# Changes to a minibinder against a PRORP domain-containing protein

The target was the Pentacotripeptide-repeat region of PRORP domain-containing protein from *Selaginella moellendorffii*.

Target sequence: MPVRNLVSWTSIVAGYAWNGHGQKSTEMFRAMELQGEIPDEISFVNVLTGCSHGGLLRRGWVYFQSMQRDYSLSPGKEHYCCLLDLLARSGRLDEAEDLLASMPFAPDEVACKTVLAACGIYRDLERAIRVADVVLDDHAGSSDCYLLLRNIFCEV

Starting minibinder: MSEEEIKREAERAALEIAKAVQRRLQQGGEPLEEDKERFERLMDLLEANDSEAIAEFLEELNR

Backbone model:
């Protein structure tokens, strides 16, 4: 087997992750680890994206935790957003809301919109109101979050 | 009131209407038609970003 460097492995993992082959992206990430290459923050964004697109919730959590535990990498905004998207797409809205609340930084407009959009899909008006309430308290009214709330409200 | 404060007041008003709608649904009722109309009006005004029209509508809501 040809030896690959981290740049080549990151490209392969990204290629599968962003083209709808989430399972294969996790397999290539493992192959990278087995060859002794040390994943970096970008490698983890790519594999978490693959998990999010592939609905691989358990694996997504394992990779997220292993960043800090096994590789001494602190998960950043992009890593939290990937996991948040995975939870939201999976209908785990209580876990998504909890993750949004526990982030070590102020959630941005994108993170809040991710949860609100999922509330529309799963018709969770109660949660949408709660999340929108937090956004209005923490974010000056420059956000388009009211449009997502409008879409949910149309279903009542 | 600044334009930003007016927009924030409109967003709060819309959220209060949504809360009232949620309370009626929880009680087994249906949303009031006037609450639906007021919510949609606020959404239209926020999208248009017309602070003067927003302020006028907020005055009407306080009657």
């Amino acid at each position: 087997m040809p030896v690959r460097n981290l740049v080549s492995w990151t490209s392969i993992v990204a290629g599968y992750a962003w083209n709808g082959h989430g399972q294969k992206s996790t397999e290539m990430f493992r192959a990278m680890e087995l060859q002794g290459e040390i994943p970096d923050e970008i490698s983890f964004v790519n594999v978490l994206t693959g998990c999010s697109h592939g609905g691989l919730l358990r694996r997504g959590w394992v990779y997220f935790q292993s960043m800090q535990r096994d590789y001494s990498l602190s998960p950043g905004k992009e890593h939290y957003c990937c996991l948040l998207d995975l939870l939201a797409r999976s209908g785990r809205l209580d876990e998504a809301e909890d993750l949004l609340a526990s982030m070590p930084f102020a959630p941005d407009e994108v993170a809040c919109k991710t949860v609100l959009a999922a509330c529309g899909i799963y018709r969770d008006l109660e949660r949408a109101i709660r999340v929108a309430d937090v956004v209005l308290d923490d974010h000056a009214g420059s956000s388009d979050c009211y449009l997502l709330l409008r879409n949910i409200f149309c279903e009542v | 009131m600044s334009e930003e404060e007016i927009k924030r007041e409109a967003e709060r008003a819309a959220l209060e209407i949504a809360k009232a709608v949620q309370r009626r649904l929880q009680q087994g009722g249906e949303p009031l038609e006037e609450d639906k109309e007021r919510f949609e009006r606020l959404m239209d005004l926020l999208e248009a970003n017309d602070s003067e029209a927003i302020a006028e509508f907020l005055e009407e809501l306080n009657r």

All structures and binding outcomes here were predicted by computation, and none was measured.

## 1. R8H/P31E

Binding was modelled for R8H/P31E, which neither helped nor hurt. On the binder's first helix, Arg8 had only brushed the target's Ala140 and Gly141, whereas histidine lay against Leu136 and Ala140 and hydrogen-bonded to the Leu136 backbone. In the binder's loop, Glu31 gave up proline's contact with target Val156, and binder Leu25 lost that contact too. Gain and loss may have cancelled, and the starting design remained the parent sequence.

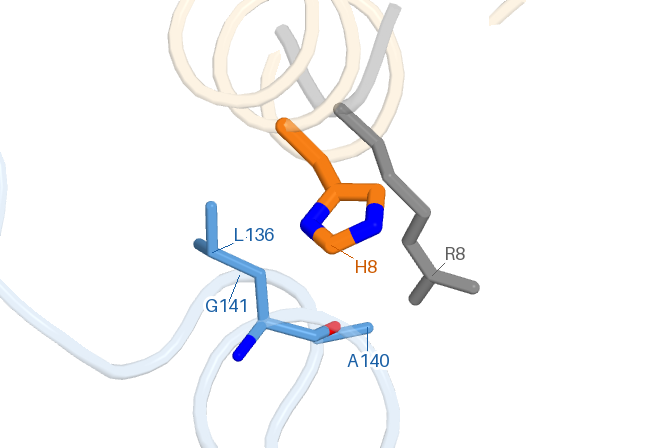
R8H, with the old side chain in gray, the new one in orange, and target residues Leu136, Ala140 and Gly141 in blue. Here and below, any dashes link polar atoms that lie close in one sampled model; only those that persist from model to model count as bonds in the text.

## 2. R8T/D44E

When introduced into the binder, R8T/D44E had no appreciable effect on predicted binding and was not kept. The short Thr8 found no lasting partner on the target, though arginine had offered little to lose. On the second helix, Asp44 had formed a salt bridge with target Arg150, which the longer glutamate scarcely reached. That bridge therefore seemed dispensable.

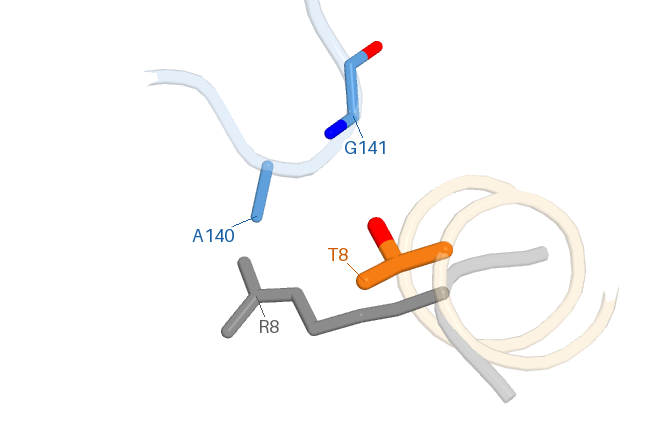
R8T beside target residues Ala140 and Gly141.

## 3. A18L/L46A

With A18L/L46A, predicted binding held steady, and the parent sequence stood. Leucine at binder position 18 kept alanine's contacts with the target's Ile129 and Phe153 and extended to Leu149. At position 46, alanine still met target Tyr146, as leucine had. Both sites stayed nonpolar, which may explain why they accepted a difference in size.

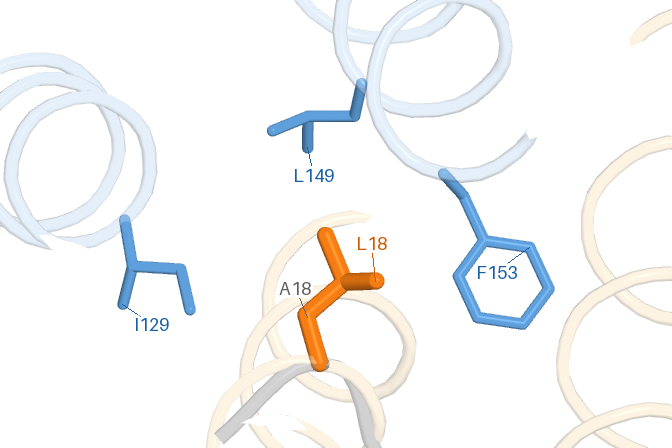
A18L among the target's Ile129, Leu149 and Phe153.

## 4. E11K/A18G

If E11K/A18G were made, binding was expected to be comparable, so neither change was retained. Binder Lys11 preserved glutamate's contact with target Leu136 and added Tyr146. Gly18, lacking alanine's methyl group, only grazed the target's Ile129 and Phe153, while binder Leu15 exchanged Ile129 for Tyr146. Packing appeared to have been redistributed with little net benefit.

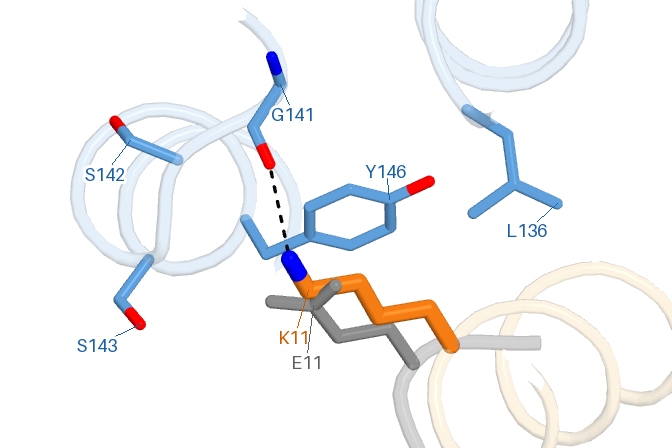
E11K with target residues Leu136, Gly141, Ser142, Ser143 and Tyr146.

## 5. E11R/E40G

Binding was computed for E11R/E40G, which left it about level with the parent sequence. Where binder Glu11 had rested on target Leu136, arginine lay along Ser142, Ser143 and Tyr146. Glycine at position 40 removed a salt bridge to target Arg150. Either that bridge contributed little or the new arginine contacts made up for it. Both changes were set aside.

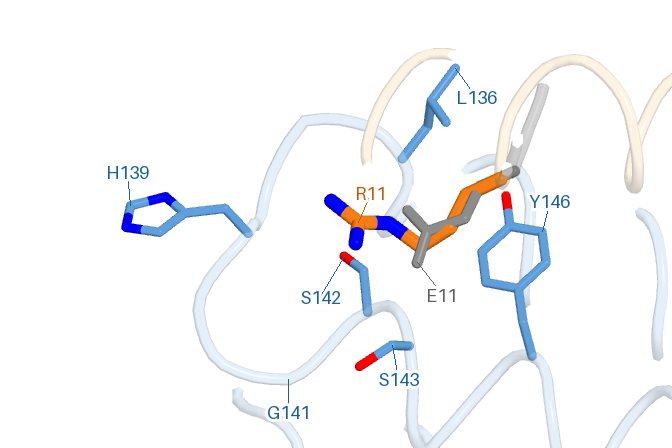
E11R near the target's Leu136, Ser142, Ser143 and Tyr146.

## 6. V21D/E40D

Introducing V21D/E40D impaired predicted binding, and the variant was dropped. It could not be placed reliably on the target, so only the old contacts offered clues. Binder Val21 had leaned on target Phe153, and Glu40 had paired with target Arg150. Since position 40 had accepted glycine, the likelier problem was Asp21, a carboxylate that would be costly to shield from water beside an aromatic ring.

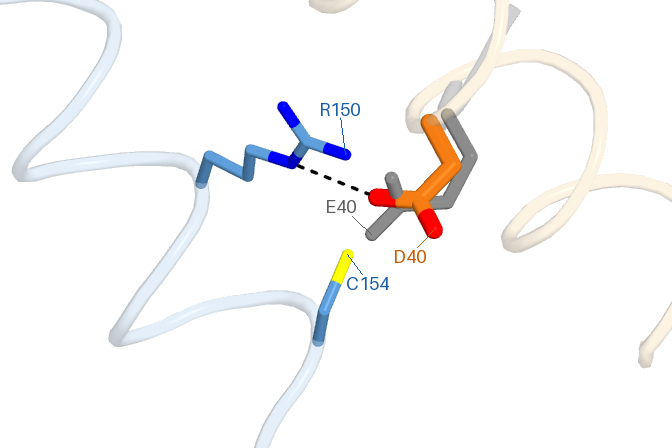
E40D with target residues Arg150 and Cys154.

## 7. L25D/E47M

With L25D/E47M, predicted binding weakened sharply, and the parent sequence was kept. Binder Leu25 had made a hydrophobic contact with target Val156, and Glu47 a salt bridge with target Arg150. A short, charged aspartate would be a poor partner for valine, and methionine could not maintain the bridge. No trustworthy model of the complex emerged, however, and the two effects could not be separated.

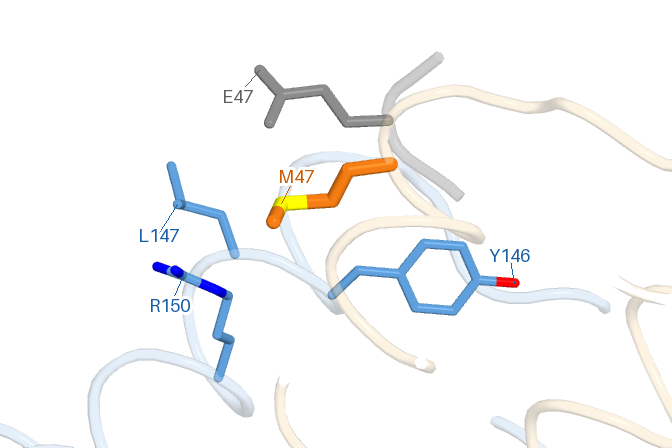
E47M alongside the target's Tyr146, Leu147 and Arg150.

## 8. F39Y/L46D

If F39Y/L46D were made, binding was predicted to be poorer, and the pair was discarded. Binder Phe39 had nestled among the target's Leu149, Arg150 and Phe153, while binder Leu46 had met target Tyr146. Both changes brought polar groups into largely nonpolar contacts, perhaps without partners to replace the water they would shed. The variant's bound geometry was too uncertain to confirm this.

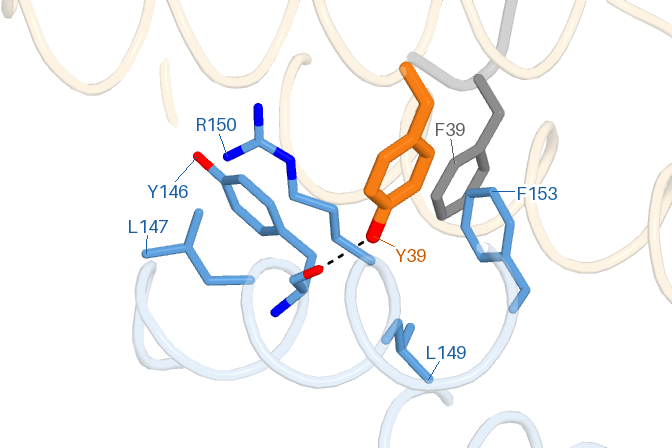
F39Y with target residues Tyr146, Leu147, Leu149, Arg150 and Phe153.

## 9. L15K/K36E

Binding was modelled for L15K/K36E, which hurt it, so the parent sequence stayed. Binder Leu15 had sat against Ile129, Ala132, Asp133 and Leu136 on a target helix, whereas Lys36 had only skimmed the target's Phe153 and Val156. Putting a charge in leucine's mostly hydrophobic seat seemed the more probable cause, although neither change was tried alone and the variant had no well-defined placement.

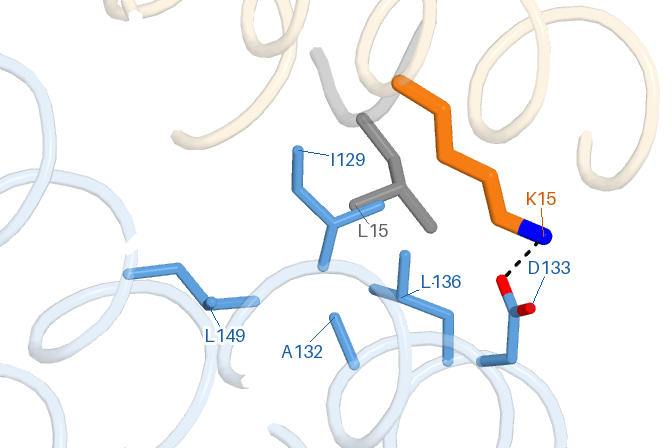
L15K amid the target's Ile129, Ala132, Asp133, Leu136 and Leu149.

## 10. L25A/F39N

When introduced together, L25A/F39N impaired predicted binding, and neither change was carried forward. Alanine shortened the side chain that had reached target Val156, and asparagine replaced the ring that had engaged the target's Leu149, Arg150 and Phe153. The new contacts could not be assigned with confidence, but loss of hydrophobic surface was a plausible explanation. Both variants with a more polar residue at binder position 39 had now fared worse.

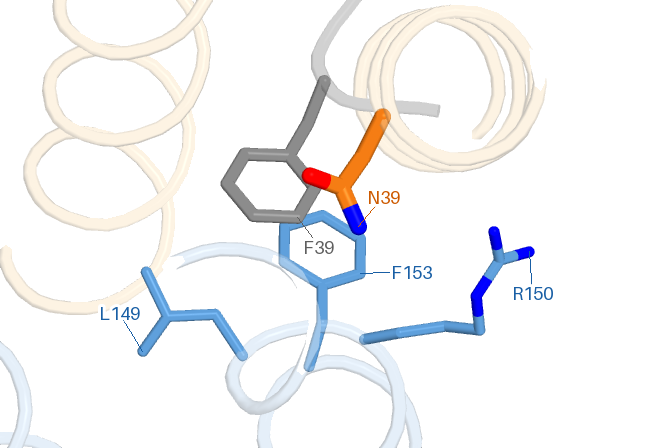
F39N beside target residues Leu149, Arg150 and Phe153.

## 11. E47I

With E47I, predicted binding improved, and this variant became the parent sequence. The binder gave up a salt bridge to target Arg150, and isoleucine settled against the target's Tyr146 and Leu147. Covering these hydrophobic side chains was probably worth more than the ion pair, particularly with the binder's Glu40 and Asp44 still near the arginine. In hindsight, this cast suspicion on L25D in variant 7, though methionine need not behave like isoleucine.

Other contacts adjusted as well. Binder Glu11 reached target Ala140 and hydrogen-bonded to Tyr146, and binder Lys36 hydrogen-bonded to the backbone of target Val156. The binder's Leu15 and Lys19 eased off target Ile129, as Phe39 did from target Arg150.

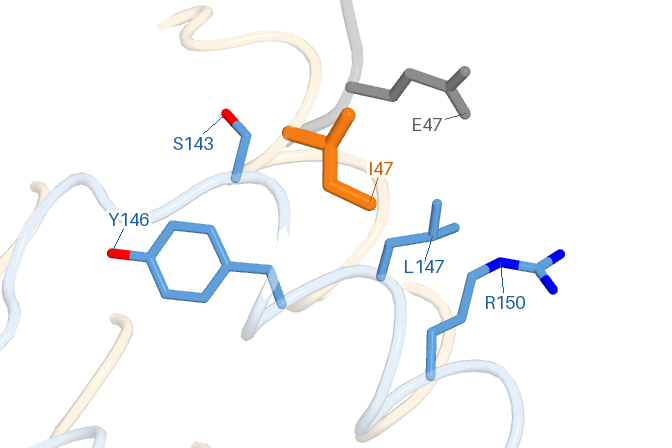
E47I with the target's Ser143, Tyr146, Leu147 and Arg150.

## 12. K19R/D44N

If K19R/D44N were added, binding was expected to be better, and both changes joined E47I in the parent sequence. Binder Lys19 had by then been only loosely associated with the target's Ile129 and Asp133. Arginine formed a salt bridge with Asp133, perhaps helped by its longer reach and broad guanidinium group. Binder Asn44 replaced aspartate's packing and salt bridge at target Arg150 with a hydrogen bond. The binder's Glu11 and Ala18 lost contact with target Ala140 and Ile129, respectively. The gain could be credited only to the pair.

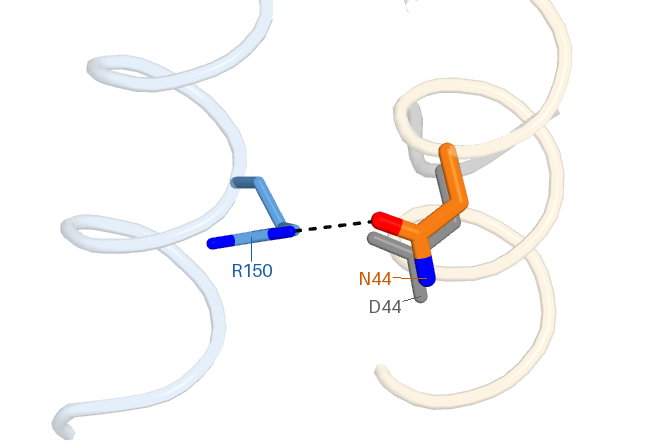
D44N next to target Arg150.

## 13. L25K

Binding was computed for L25K, which neither helped nor hurt and was not adopted. In this parent sequence, Leu25 lay against the target's Leu125 and Glu126; lysine met Leu125 and Val156. Among other shifts, binder Arg8 gained a hydrogen bond to target His139, while binder Val21 left Ile129 and Phe153. Unlike aspartate, lysine has a long hydrocarbon stem, which may have stood in for leucine while the charge stayed in water.

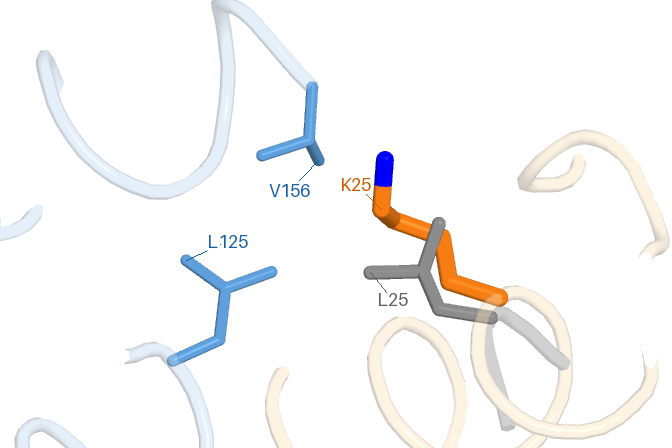
L25K near target Leu125 and Val156, with the old binder superposed on the new pose.

## 14. A18L

Introduced on its own, A18L had no real effect on predicted binding, so alanine stayed. Both side chains contacted target Phe153, and the larger one found no additional partner. Together with the earlier leucine and glycine variants, this suggested that size mattered little at binder position 18.

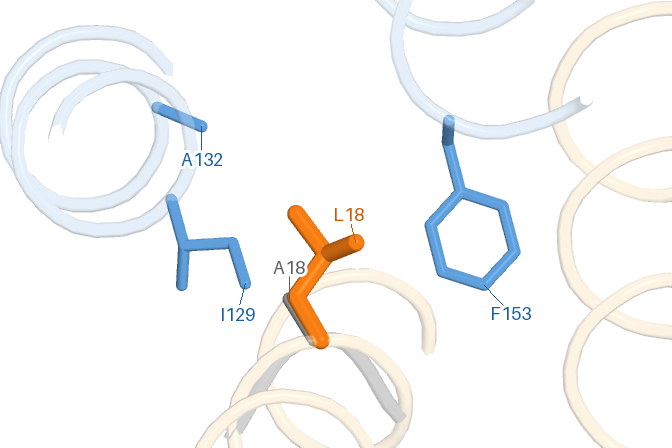
A18L with target residues Ile129, Ala132 and Phe153.

## 15. M43A/I47E

With M43A/I47E, predicted binding weakened greatly, and the variant was rejected. Binder Met43 had stretched across the target's Tyr146, Leu149 and Arg150, a span alanine could hardly cover. I47E reversed the earlier favorable change beside target Tyr146 and Leu147. No dependable bound structure was obtained, but the pair probably stripped much of the hydrophobic face from the second helix. The share due to M43A remained unknown.

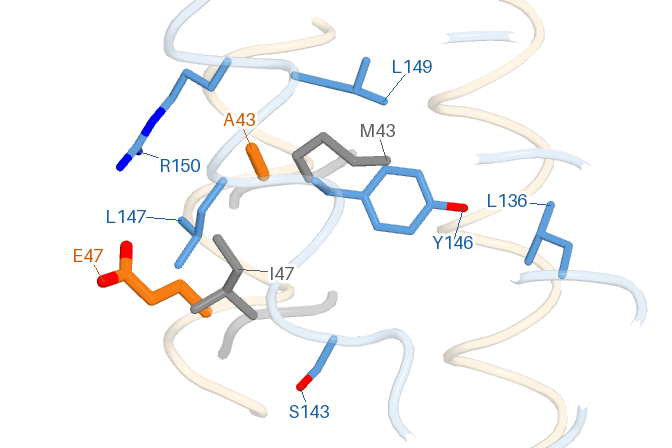
M43A/I47E with the target's Leu136, Ser143, Tyr146, Leu147, Leu149 and Arg150.

## 16. V21I/Q22Y

If V21I/Q22Y were made, binding was predicted to be better, and the pair entered the parent sequence. Binder Gln22 had contacted only target Ile129, whereas tyrosine spread over Leu125, Glu126 and Ile129. Binder Ile21 kept valine's contact with target Phe153 but not with Ile129. Elsewhere on the binder, Arg8 hydrogen-bonded to the target backbone at Leu136 and Asp137, Ala18 regained target Ile129, and Leu25 left target Leu125. The ring's wider coverage was an attractive explanation, but neither change was isolated.

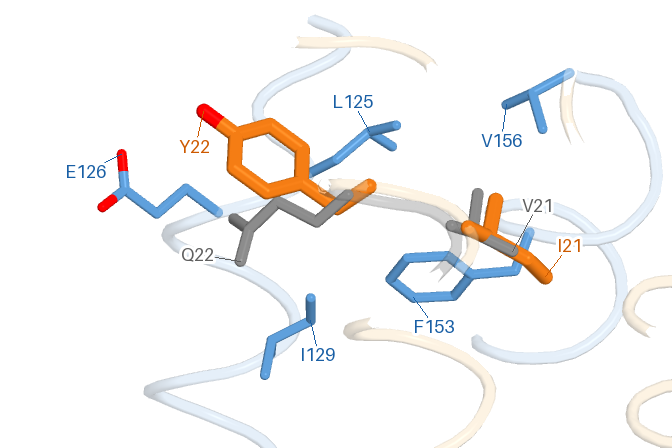
V21I/Q22Y with target Leu125, Glu126, Ile129, Phe153 and Val156, the old binder overlaid on the new pose.

## 17. E4R/M43L

Binding was modelled for E4R/M43L, which made little difference and left the parent sequence in place. Binder position 4 had no persistent contact with the target whichever charge it carried. Leu43 reproduced methionine's contacts with the target's Tyr146, Leu149 and Arg150, suggesting that nonpolar bulk mattered more there than the sulfur atom.

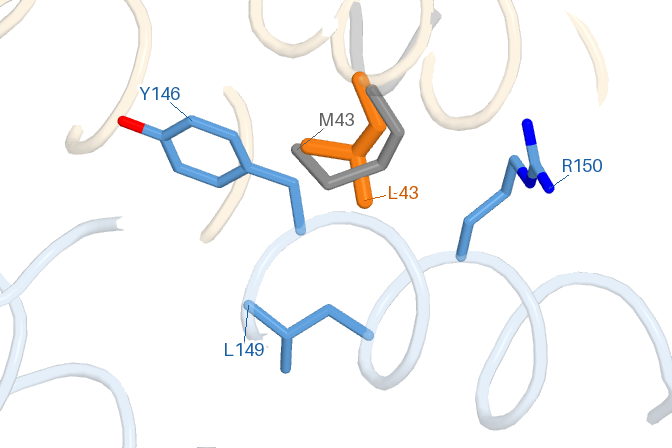
M43L against target residues Tyr146, Leu149 and Arg150.

## 18. K7H/Y22H

When introduced into the binder, K7H/Y22H left predicted binding much as it was and was not retained. His7 lost only lysine's glancing approach to target Tyr146. His22 covered the target's Leu125, Glu126 and Ile129 as tyrosine had, so a smaller flat ring apparently served, and the tyrosine hydroxyl seemed unnecessary.

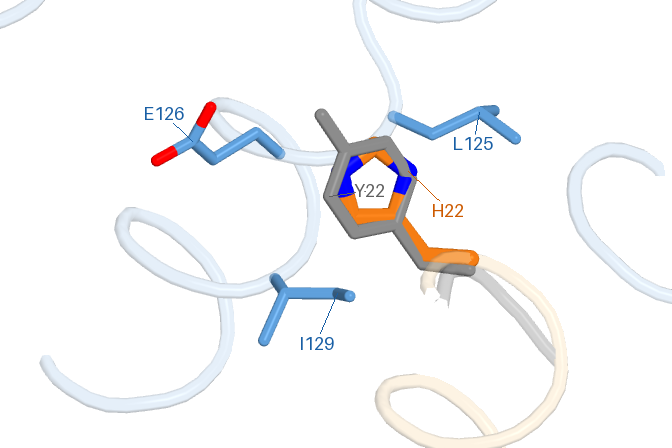
Y22H beside the target's Leu125, Glu126 and Ile129.

## 19. L25I/M43I

With L25I/M43I, predicted binding held steady, and the parent sequence was unchanged. Binder Ile25 met target Val156 just as leucine had. Ile43 retained the target's Tyr146 and Arg150 but lost Leu149, while binder Phe39 traded target Arg150 for Cys154. Both sites seemed to tolerate a hydrophobic side chain of different shape.

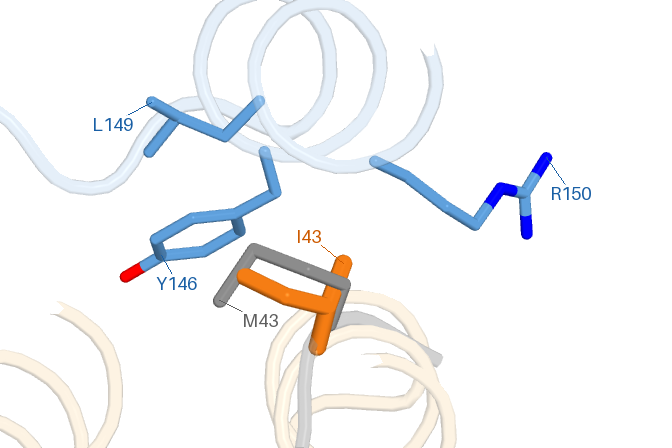
M43I with target residues Tyr146, Leu149 and Arg150.

## The final design

The best design was variant 16, which carried K19R/V21I/Q22Y/D44N/E47I relative to the start. It was predicted to bind far better than the starting minibinder, and its interface was modelled with confidence.

Final sequence: MSEEEIKREAERAALEIARAIYRRLQQGGEPLEEDKERFERLMNLLIANDSEAIAEFLEELNR

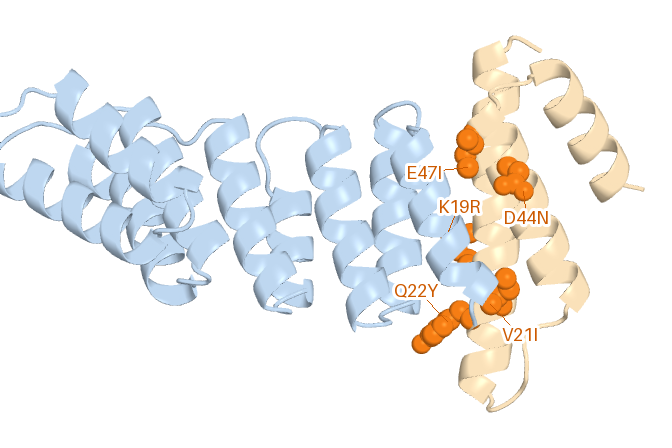
The whole final complex, with the target in pale blue, the binder in pale orange and side chains that differ from the start as orange spheres.

## What this target wants from a binder

The predictions favored a continuous hydrophobic face on the binder's second helix: phenylalanine at 39, a sizeable nonpolar residue at 43 (methionine, leucine or isoleucine), a nonpolar one at 46 and isoleucine at 47. These covered the target's Tyr146, Leu147, Leu149 and Phe153, and E47I was the only gain traced to a single change.

On the first helix, they favored leucine at 15, isoleucine at 21 together with a ring at 22, and arginine at 19 opposite target Asp133. That arginine came with asparagine at 44, and no individual salt bridge to target Arg150 appeared essential. Binder positions 8, 11 and 18 were permissive, and position 25 accepted leucine, isoleucine or lysine.

The predictions disfavored variants with aspartate at binder positions 21, 25 or 46, lysine at 15, a more polar residue at 39, or alanine at 43 combined with glutamate at 47. Each of these warnings came from paired changes, but together they argued against adding charge to, or cutting away, the binder's central hydrophobic surface.